A tryptophan on a strand, set among methionine, isoleucine and leucine side chains from neighbouring helices, was the most distinctive residue of this site, which also held several aspartates and lysines. The target was a DUF1902 domain-containing protein from Campylobacterales, and the binder was a nanobody of 123 residues.

Target sequence: MPAIFTANVEESDNDTWVIRLTDTEDTRQVICKDMDDFSKQLALMSEDYGSDIEVQWSKDDDVTDEHFYELHQQMAKIKEDLDLDD

Starting nanobody: ELQLVESGGGLVQAGGSLTVSCAASGFTFSFRAMGWSRQAPGKERELVAAIILGAFAYYADTVKGRFTISRDNAKNTLYLQMNSLKPEDTAMYYCAALVLDTRRPDGEKVKYWGQGTQVTVSG

A model of the two together, with the target as the first chain:
Amino acid sequence: MPAIFTANVEESDNDTWVIRLTDTEDTRQVICKDMDDFSKQLALMSEDYGSDIEVQWSKDDDVTDEHFYELHQQMAKIKEDLDLDD
Amino acid sequence: ELQLVESGGGLVQAGGSLTVSCAASGFTFSFRAMGWSRQAPGKERELVAAIILGAFAYYADTVKGRFTISRDNAKNTLYLQMNSLKPEDTAMYYCAALVLDTRRPDGEKVKYWGQGTQVTVSG
Repeated sequence: MPAIFTANVEESDNDTWVIRLTDTEDTRQVICKDMDDFSKQLALMSEDYGSDIEVQWSKDDDVTDEHFYELHQQMAKIKEDLDLDD
Repeated sequence: ELQLVESGGGLVQAGGSLTVSCAASGFTFSFRAMGWSRQAPGKERELVAAIILGAFAYYADTVKGRFTISRDNAKNTLYLQMNSLKPEDTAMYYCAALVLDTRRPDGEKVKYWGQGTQVTVSG
């Protein structure tokens, strides 16, 4: 069985948003400020599980359209990085 | 070093189906993205499908509805199920992974490629 993490997109103070990353096995939780931070925190938290992990994404109902667009722009950058030649 | 090995390519009739696989090995670390690109002779390489951060799937418009990307985390293997294949899907299919290497001080982002597997669609 993979180690299951949840990642919830939430509105935060000062018209910002965060990602709440939770390890469902031991309930460890961190708040990630953006997708780069999320990637780093996931890597650190999952270090002992290796690649046998699953991430289940969700978002709060009050996440604004503008913030959802920002999230998707960050996702698009990751896709572009995968697509680019080195 | 992470190694990516593709398999499952071959010759298939138009309208047929084929699954290609990409096995990842070497060591464990978090994946930012994994995906499939393809390159036909004389064409530029094209990202066909990707899984971003373990959850979000992307598909090129040319394959939407016909191809399905998935990952078996326990086997550390990425799959591309290709249905309703057309001659224009003929290409070398490459697996790619974008990773964050937590063993490095700055968590360097590194991209890995496989050797490719040939898919040929006749008819």

Structures and outcomes alike were computed, not measured, with each effect resting on how a predicted interface was rated. Numbering runs sequentially along each chain and follows no antibody scheme. Each round made substitutions in the reference, the best design so far, which initially was the starting nanobody.

Round 1 introduced F31T and F56N, and the variant was predicted to bind less avidly than the reference. In the binder, Phe31 of CDR1 had no steady partner, while Phe56 of CDR2 lay against the target's Trp57 and Met75. A small amide probably covered that nonpolar pair poorly, but the variant could not be placed reliably and was dropped.

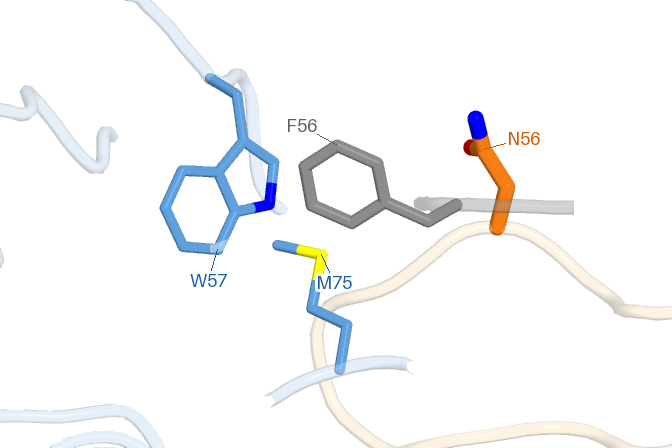
F56N beside target Trp57 and Met75, with the old side chain gray, the new one orange and target residues blue. Throughout, dashed lines are the polar contacts of just the one model drawn; some don't hold up in repeat predictions, and the text doesn't count them.

Round 2 tried F31N and L100E. Affinity was estimated to be lower, so the reference stood. Asn31 reached the target's Ala43, but Glu100 in CDR3 gave up leucine's contacts with target Ser39 and Lys40. The binder's Arg32 also lost its salt bridge to target Asp36 and its hydrogen bond to Ser39. An added carboxylate may have been unwelcome near that aspartate.

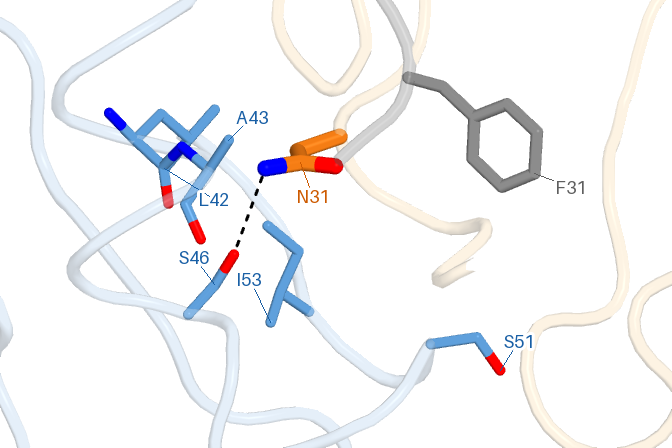
F31N with target Leu42, Ala43, Ser46, Ser51 and Ile53.

In round 3, S30N and A96L produced tighter predicted binding and gave a new reference. Asn30 touched the target's Leu42 as well as Ala43, while Leu96, like alanine before it, met target Leu82. Larger side chains may have filled the interface better, though neither substitution was tested alone.

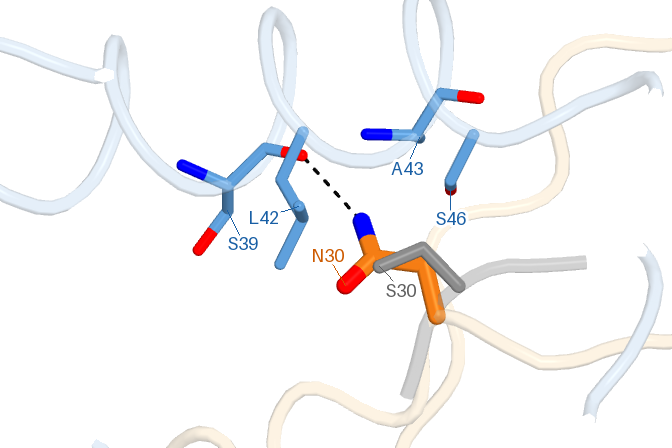
S30N with target Ser39, Leu42, Ala43 and Ser46.

Round 4 brought Y58Q and L96Y, a variant expected to bind far less avidly, and it was discarded. Tyr58 had rested on the target's Lys79 and Leu96 on its Leu82. No dependable complex emerged, so crowding by a rigid ring at 96 and lost cover for the lysine both remained conjectures.

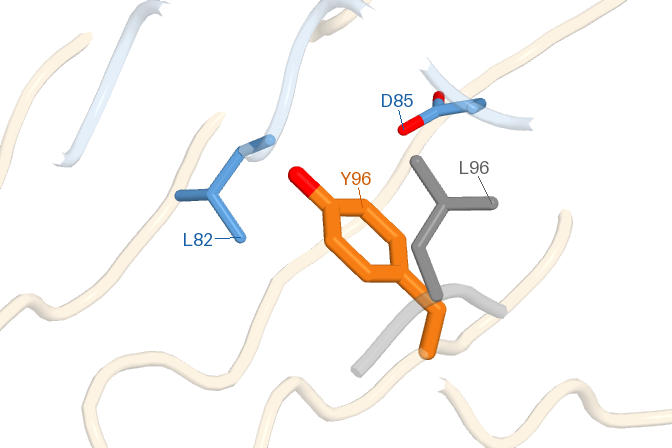
L96Y near target Leu82 and Asp85.

Round 5 combined F29S and K109F. Estimated affinity was higher, and both were carried forward. Phe29 had leaned on the target's Ser51 and Ile53, whereas serine hydrogen-bonded to target Ser46 and the Gly50 backbone. In the reference, Lys109 formed a salt bridge with target Asp81 but sat near the like charge of Lys77; phenylalanine settled against target Ser39 and Lys40 instead. The new hydrogen bonds, the new packing or relief of repulsion could have helped.

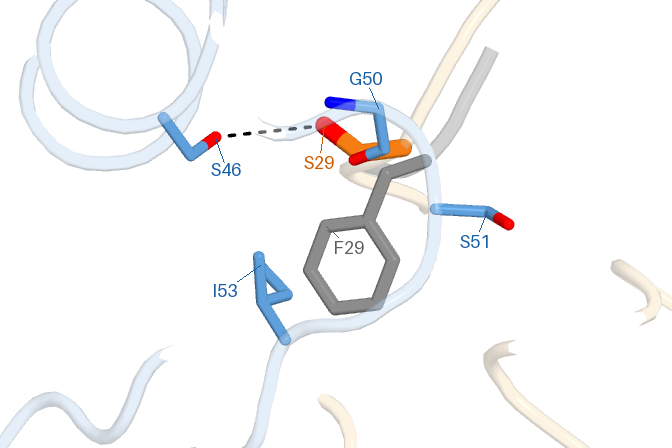
F29S with target Ser46, Gly50, Ser51 and Ile53.

In round 6, G54M and T102V gave tighter modelled binding, and the variant became the reference. Neither original residue had a steady partner. Met54 now lay across the target's strand residues Ile53 and Val55, a natural match for a flexible nonpolar chain, while Val102 only grazed target Ala43. The contacts pointed toward methionine, although its share was not isolated.

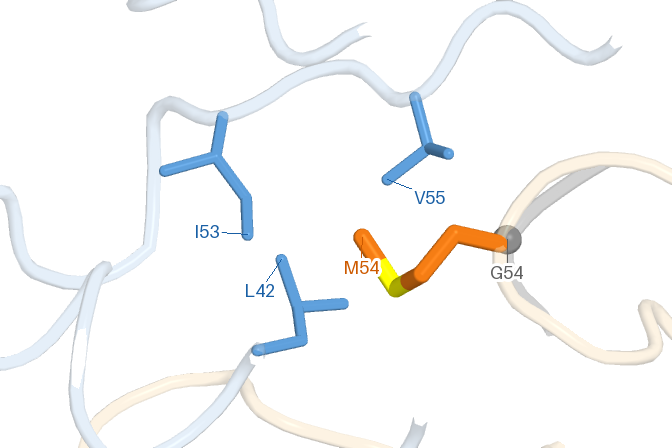
G54M with target Leu42, Ile53 and Val55.

Round 7 made R32Y and F109K. The variant was predicted to bind about as well as the reference, which was retained. Arg32 had bonded to the target's Asp36, Ser39 and Met35 backbone and touched Ile78. Tyrosine hydrogen-bonded to Asp36 and contacted Ser39 and Ile78. Meanwhile, binder position 109 traded packing against Asp36 and Ser39 for a salt bridge to Asp36, perhaps replacing the one arginine had supplied.

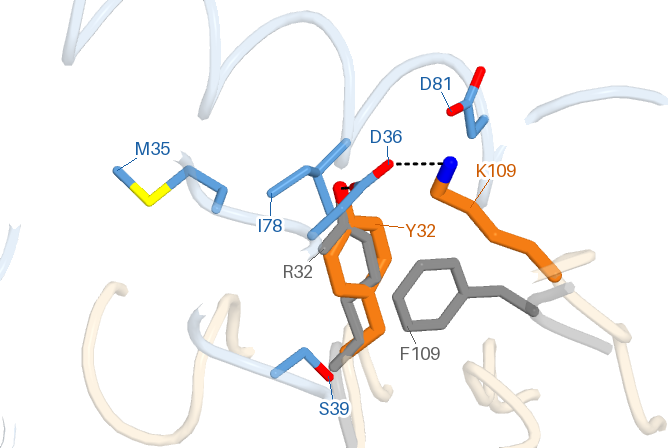
R32Y and F109K with target Met35, Asp36, Ser39, Ile78 and Asp81.

Round 8 paired A33V with K111M. Affinity was estimated to be far lower, and neither was kept. Both positions still touched the target's Leu82, but methionine could not make lysine's hydrogen bonds to the backbone of target Asp81, Leu82 and Leu84. Carbonyls exposed at the end of a helix suit an ammonium group, so this loss was a plausible cause, as was extra bulk at 33.

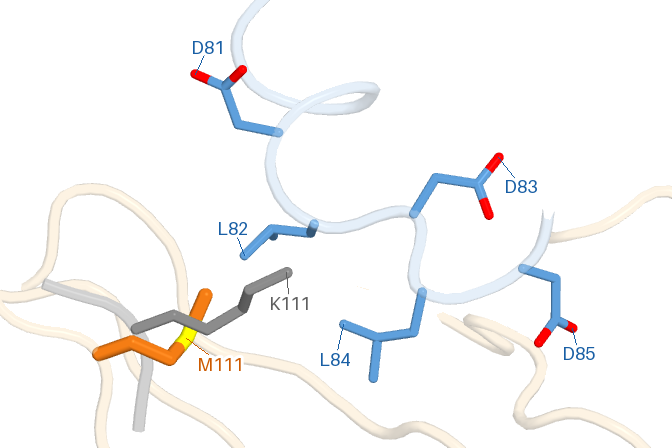
K111M beside target residues Asp81 through Asp85.

In round 9, R32Y and K111D produced much looser predicted binding and were rejected. The variant had no reliable placement from which to read contacts. Aspartate presumably repelled the target carbonyls that Lys111 had bonded to. Tyr32 had been tolerated in round 7, but there it had Lys109 alongside, so it could not be cleared of blame.

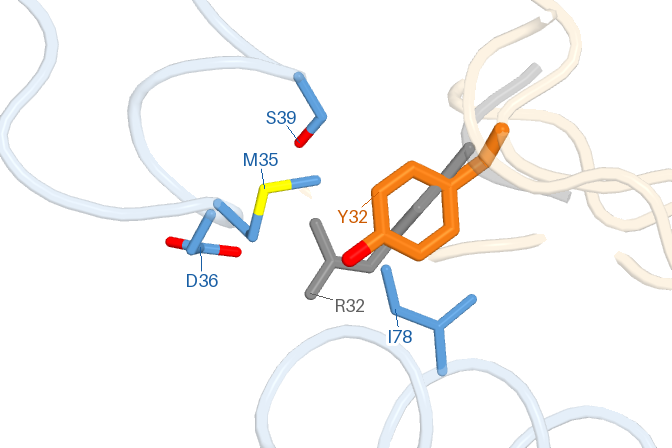
R32Y with target Met35, Asp36, Ser39 and Ile78.

Round 10 tested M34Y and F56R. The variant was predicted to bind far less avidly, leaving the reference unchanged. Binder position 34 merely brushed the target's Leu82 either way, while Arg56 lost phenylalanine's contacts with target Trp57 and Met75. A charge probably suited that patch badly, and tyrosine may also have strained the nanobody's core.

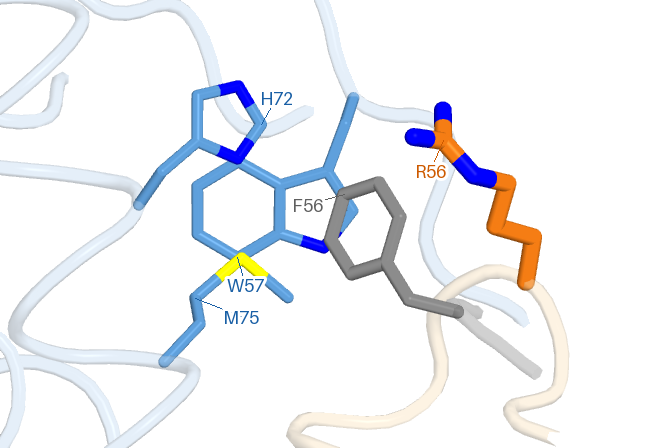
F56R with target Trp57, His72 and Met75.

Round 11 introduced R32V and L96F. Estimated affinity was far below that of the reference, and the pair was set aside. The modelled complex was too uncertain to interpret. On chemical grounds, valine could not reproduce arginine's bonds to target Asp36 and Ser39, and a ring at 96 may again have crowded target Leu82.

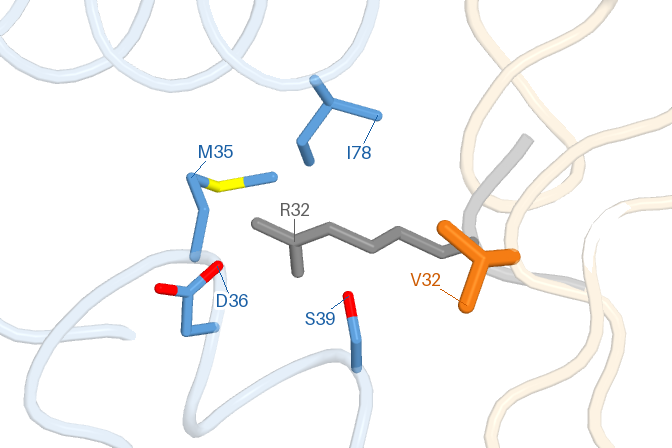
R32V with target Met35, Asp36, Ser39 and Ile78.

In round 12, F56Y and L96N gave looser computed binding and were not adopted. Tyr56 held the target's Met75 but lost Trp57. Asn96 stayed against target Leu82 and added a hydrogen bond to its backbone. That bond apparently did not repay the lost aromatic contact or the cost of taking polar groups out of water.

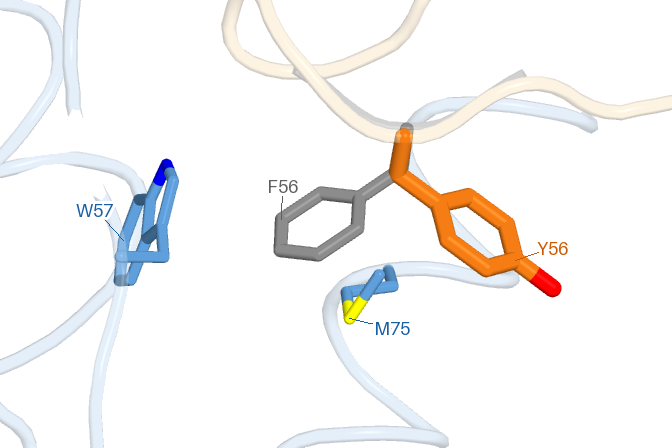
F56Y beside target Trp57 and Met75.

Round 13 brought G35M and L100W, a variant expected to bind far less avidly, so the reference stayed. Trp100 touched the target's Lys40 as leucine had. The binder's new Met35 pressed on target Leu82, which glycine had scarcely reached, while binder Leu47 and Leu96 lost their hold on it. Methionine may have overfilled an occupied space, though tryptophan's bulk could also have contributed.

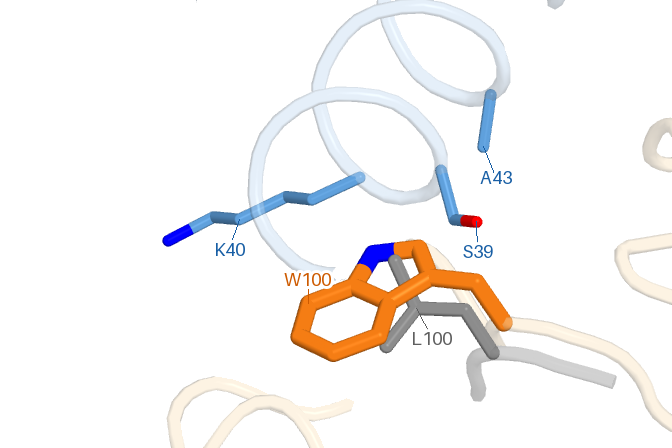
L100W with target Ser39, Lys40 and Ala43.

Round 14 tried L53I and F56M. Affinity was estimated to be lower, and both were dropped. Isoleucine kept leucine's contacts with the target's Met35, Phe38, Trp57 and Ile78, but lost the backbone hydrogen bond to Trp57. Met56 retained only target Met75. Both substitutions thus reduced contact with the tryptophan, suggesting that shape mattered as well as hydrophobicity.

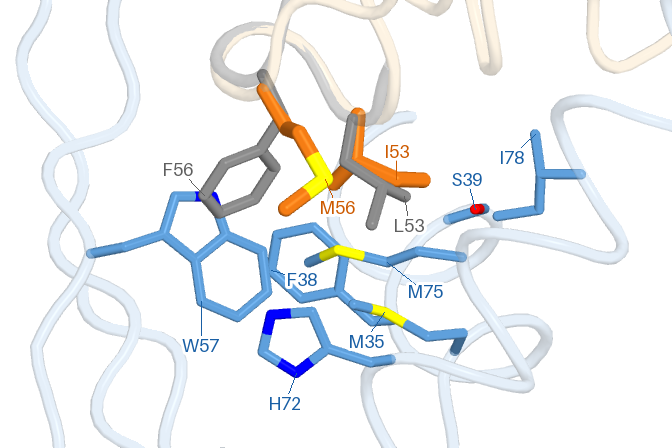
L53I and F56M with target Met35, Phe38, Trp57, Met75 and Ile78.

In round 15, R32K and L96A produced roughly equivalent predicted binding, and the reference stood. Lys32 preserved the salt bridge to target Asp36 without arginine's other hydrogen bonds, and Ala96 still touched target Leu82. The larger leucine from round 3 therefore seemed dispensable, at least in this pairing.

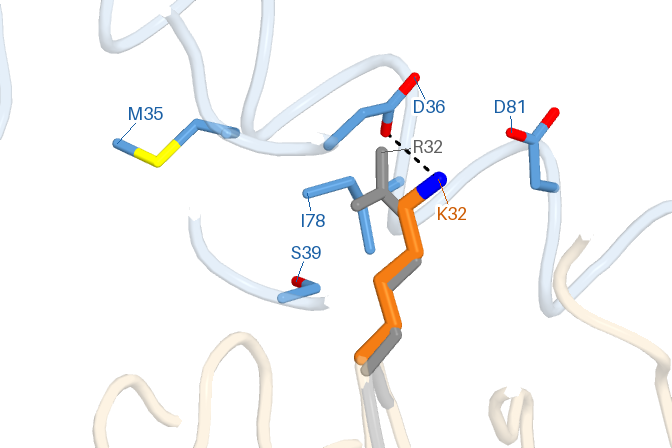
R32K with target Met35, Asp36, Ser39, Ile78 and Asp81.

Round 16 combined F56Y and F109L. The variant was expected to bind less avidly and was not kept. Tyr56 again lost the target's Trp57, as did binder Leu53, although binder Ala55 gained contact with it. Leu109 lacked phenylalanine's contacts with target Asp36 and Ser39. Losses at either site could have explained the decline.

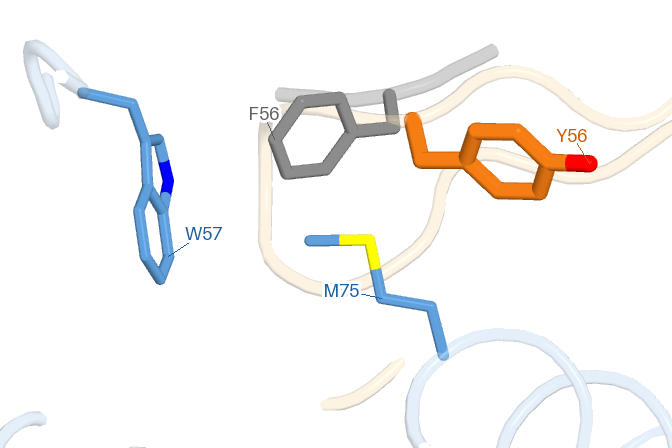
F56Y with target Trp57 and Met75.

The best design overall came from round 6. It carried F29S, S30N, G54M, A96L, T102V and K109F, had a confidently modelled interface, and was predicted to bind far better than the starting nanobody.

Final sequence: ELQLVESGGGLVQAGGSLTVSCAASGFTSNFRAMGWSRQAPGKERELVAAIILMAFAYYADTVKGRFTISRDNAKNTLYLQMNSLKPEDTAMYYCLALVLDVRRPDGEFVKYWGQGTQVTVSG

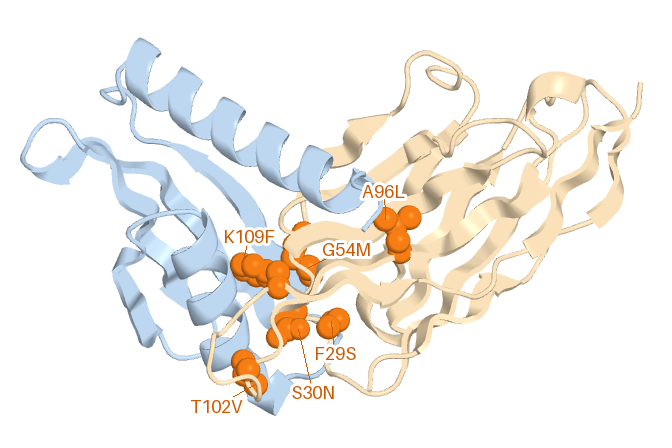
The whole final complex, with the target pale blue, the binder pale orange and side chains that differ from the start as orange spheres.

Bearing in mind that every substitution came paired, the predictions favored a binder that covered the target's Trp57 patch with Leu53 and Phe56 and reached the adjoining strand with a nonpolar Met54. At the target's helix end, they favored the binder's Lys111 for the backbone carbonyls, with Ala33, Gly35, Leu47 and leucine or alanine at 96 leaving room for target Leu82. Target Asp36 was best served by a positive partner, either arginine or lysine at binder position 32, or Lys109 alongside Tyr32. Ser29, Asn30 and Phe109 in the binder accompanied gains. The predictions argued against replacing Phe56 or Lys111, adding acids at 100 or 111, and crowding the target's Leu82 with rings at 96 or extra bulk at binder positions 33 to 35.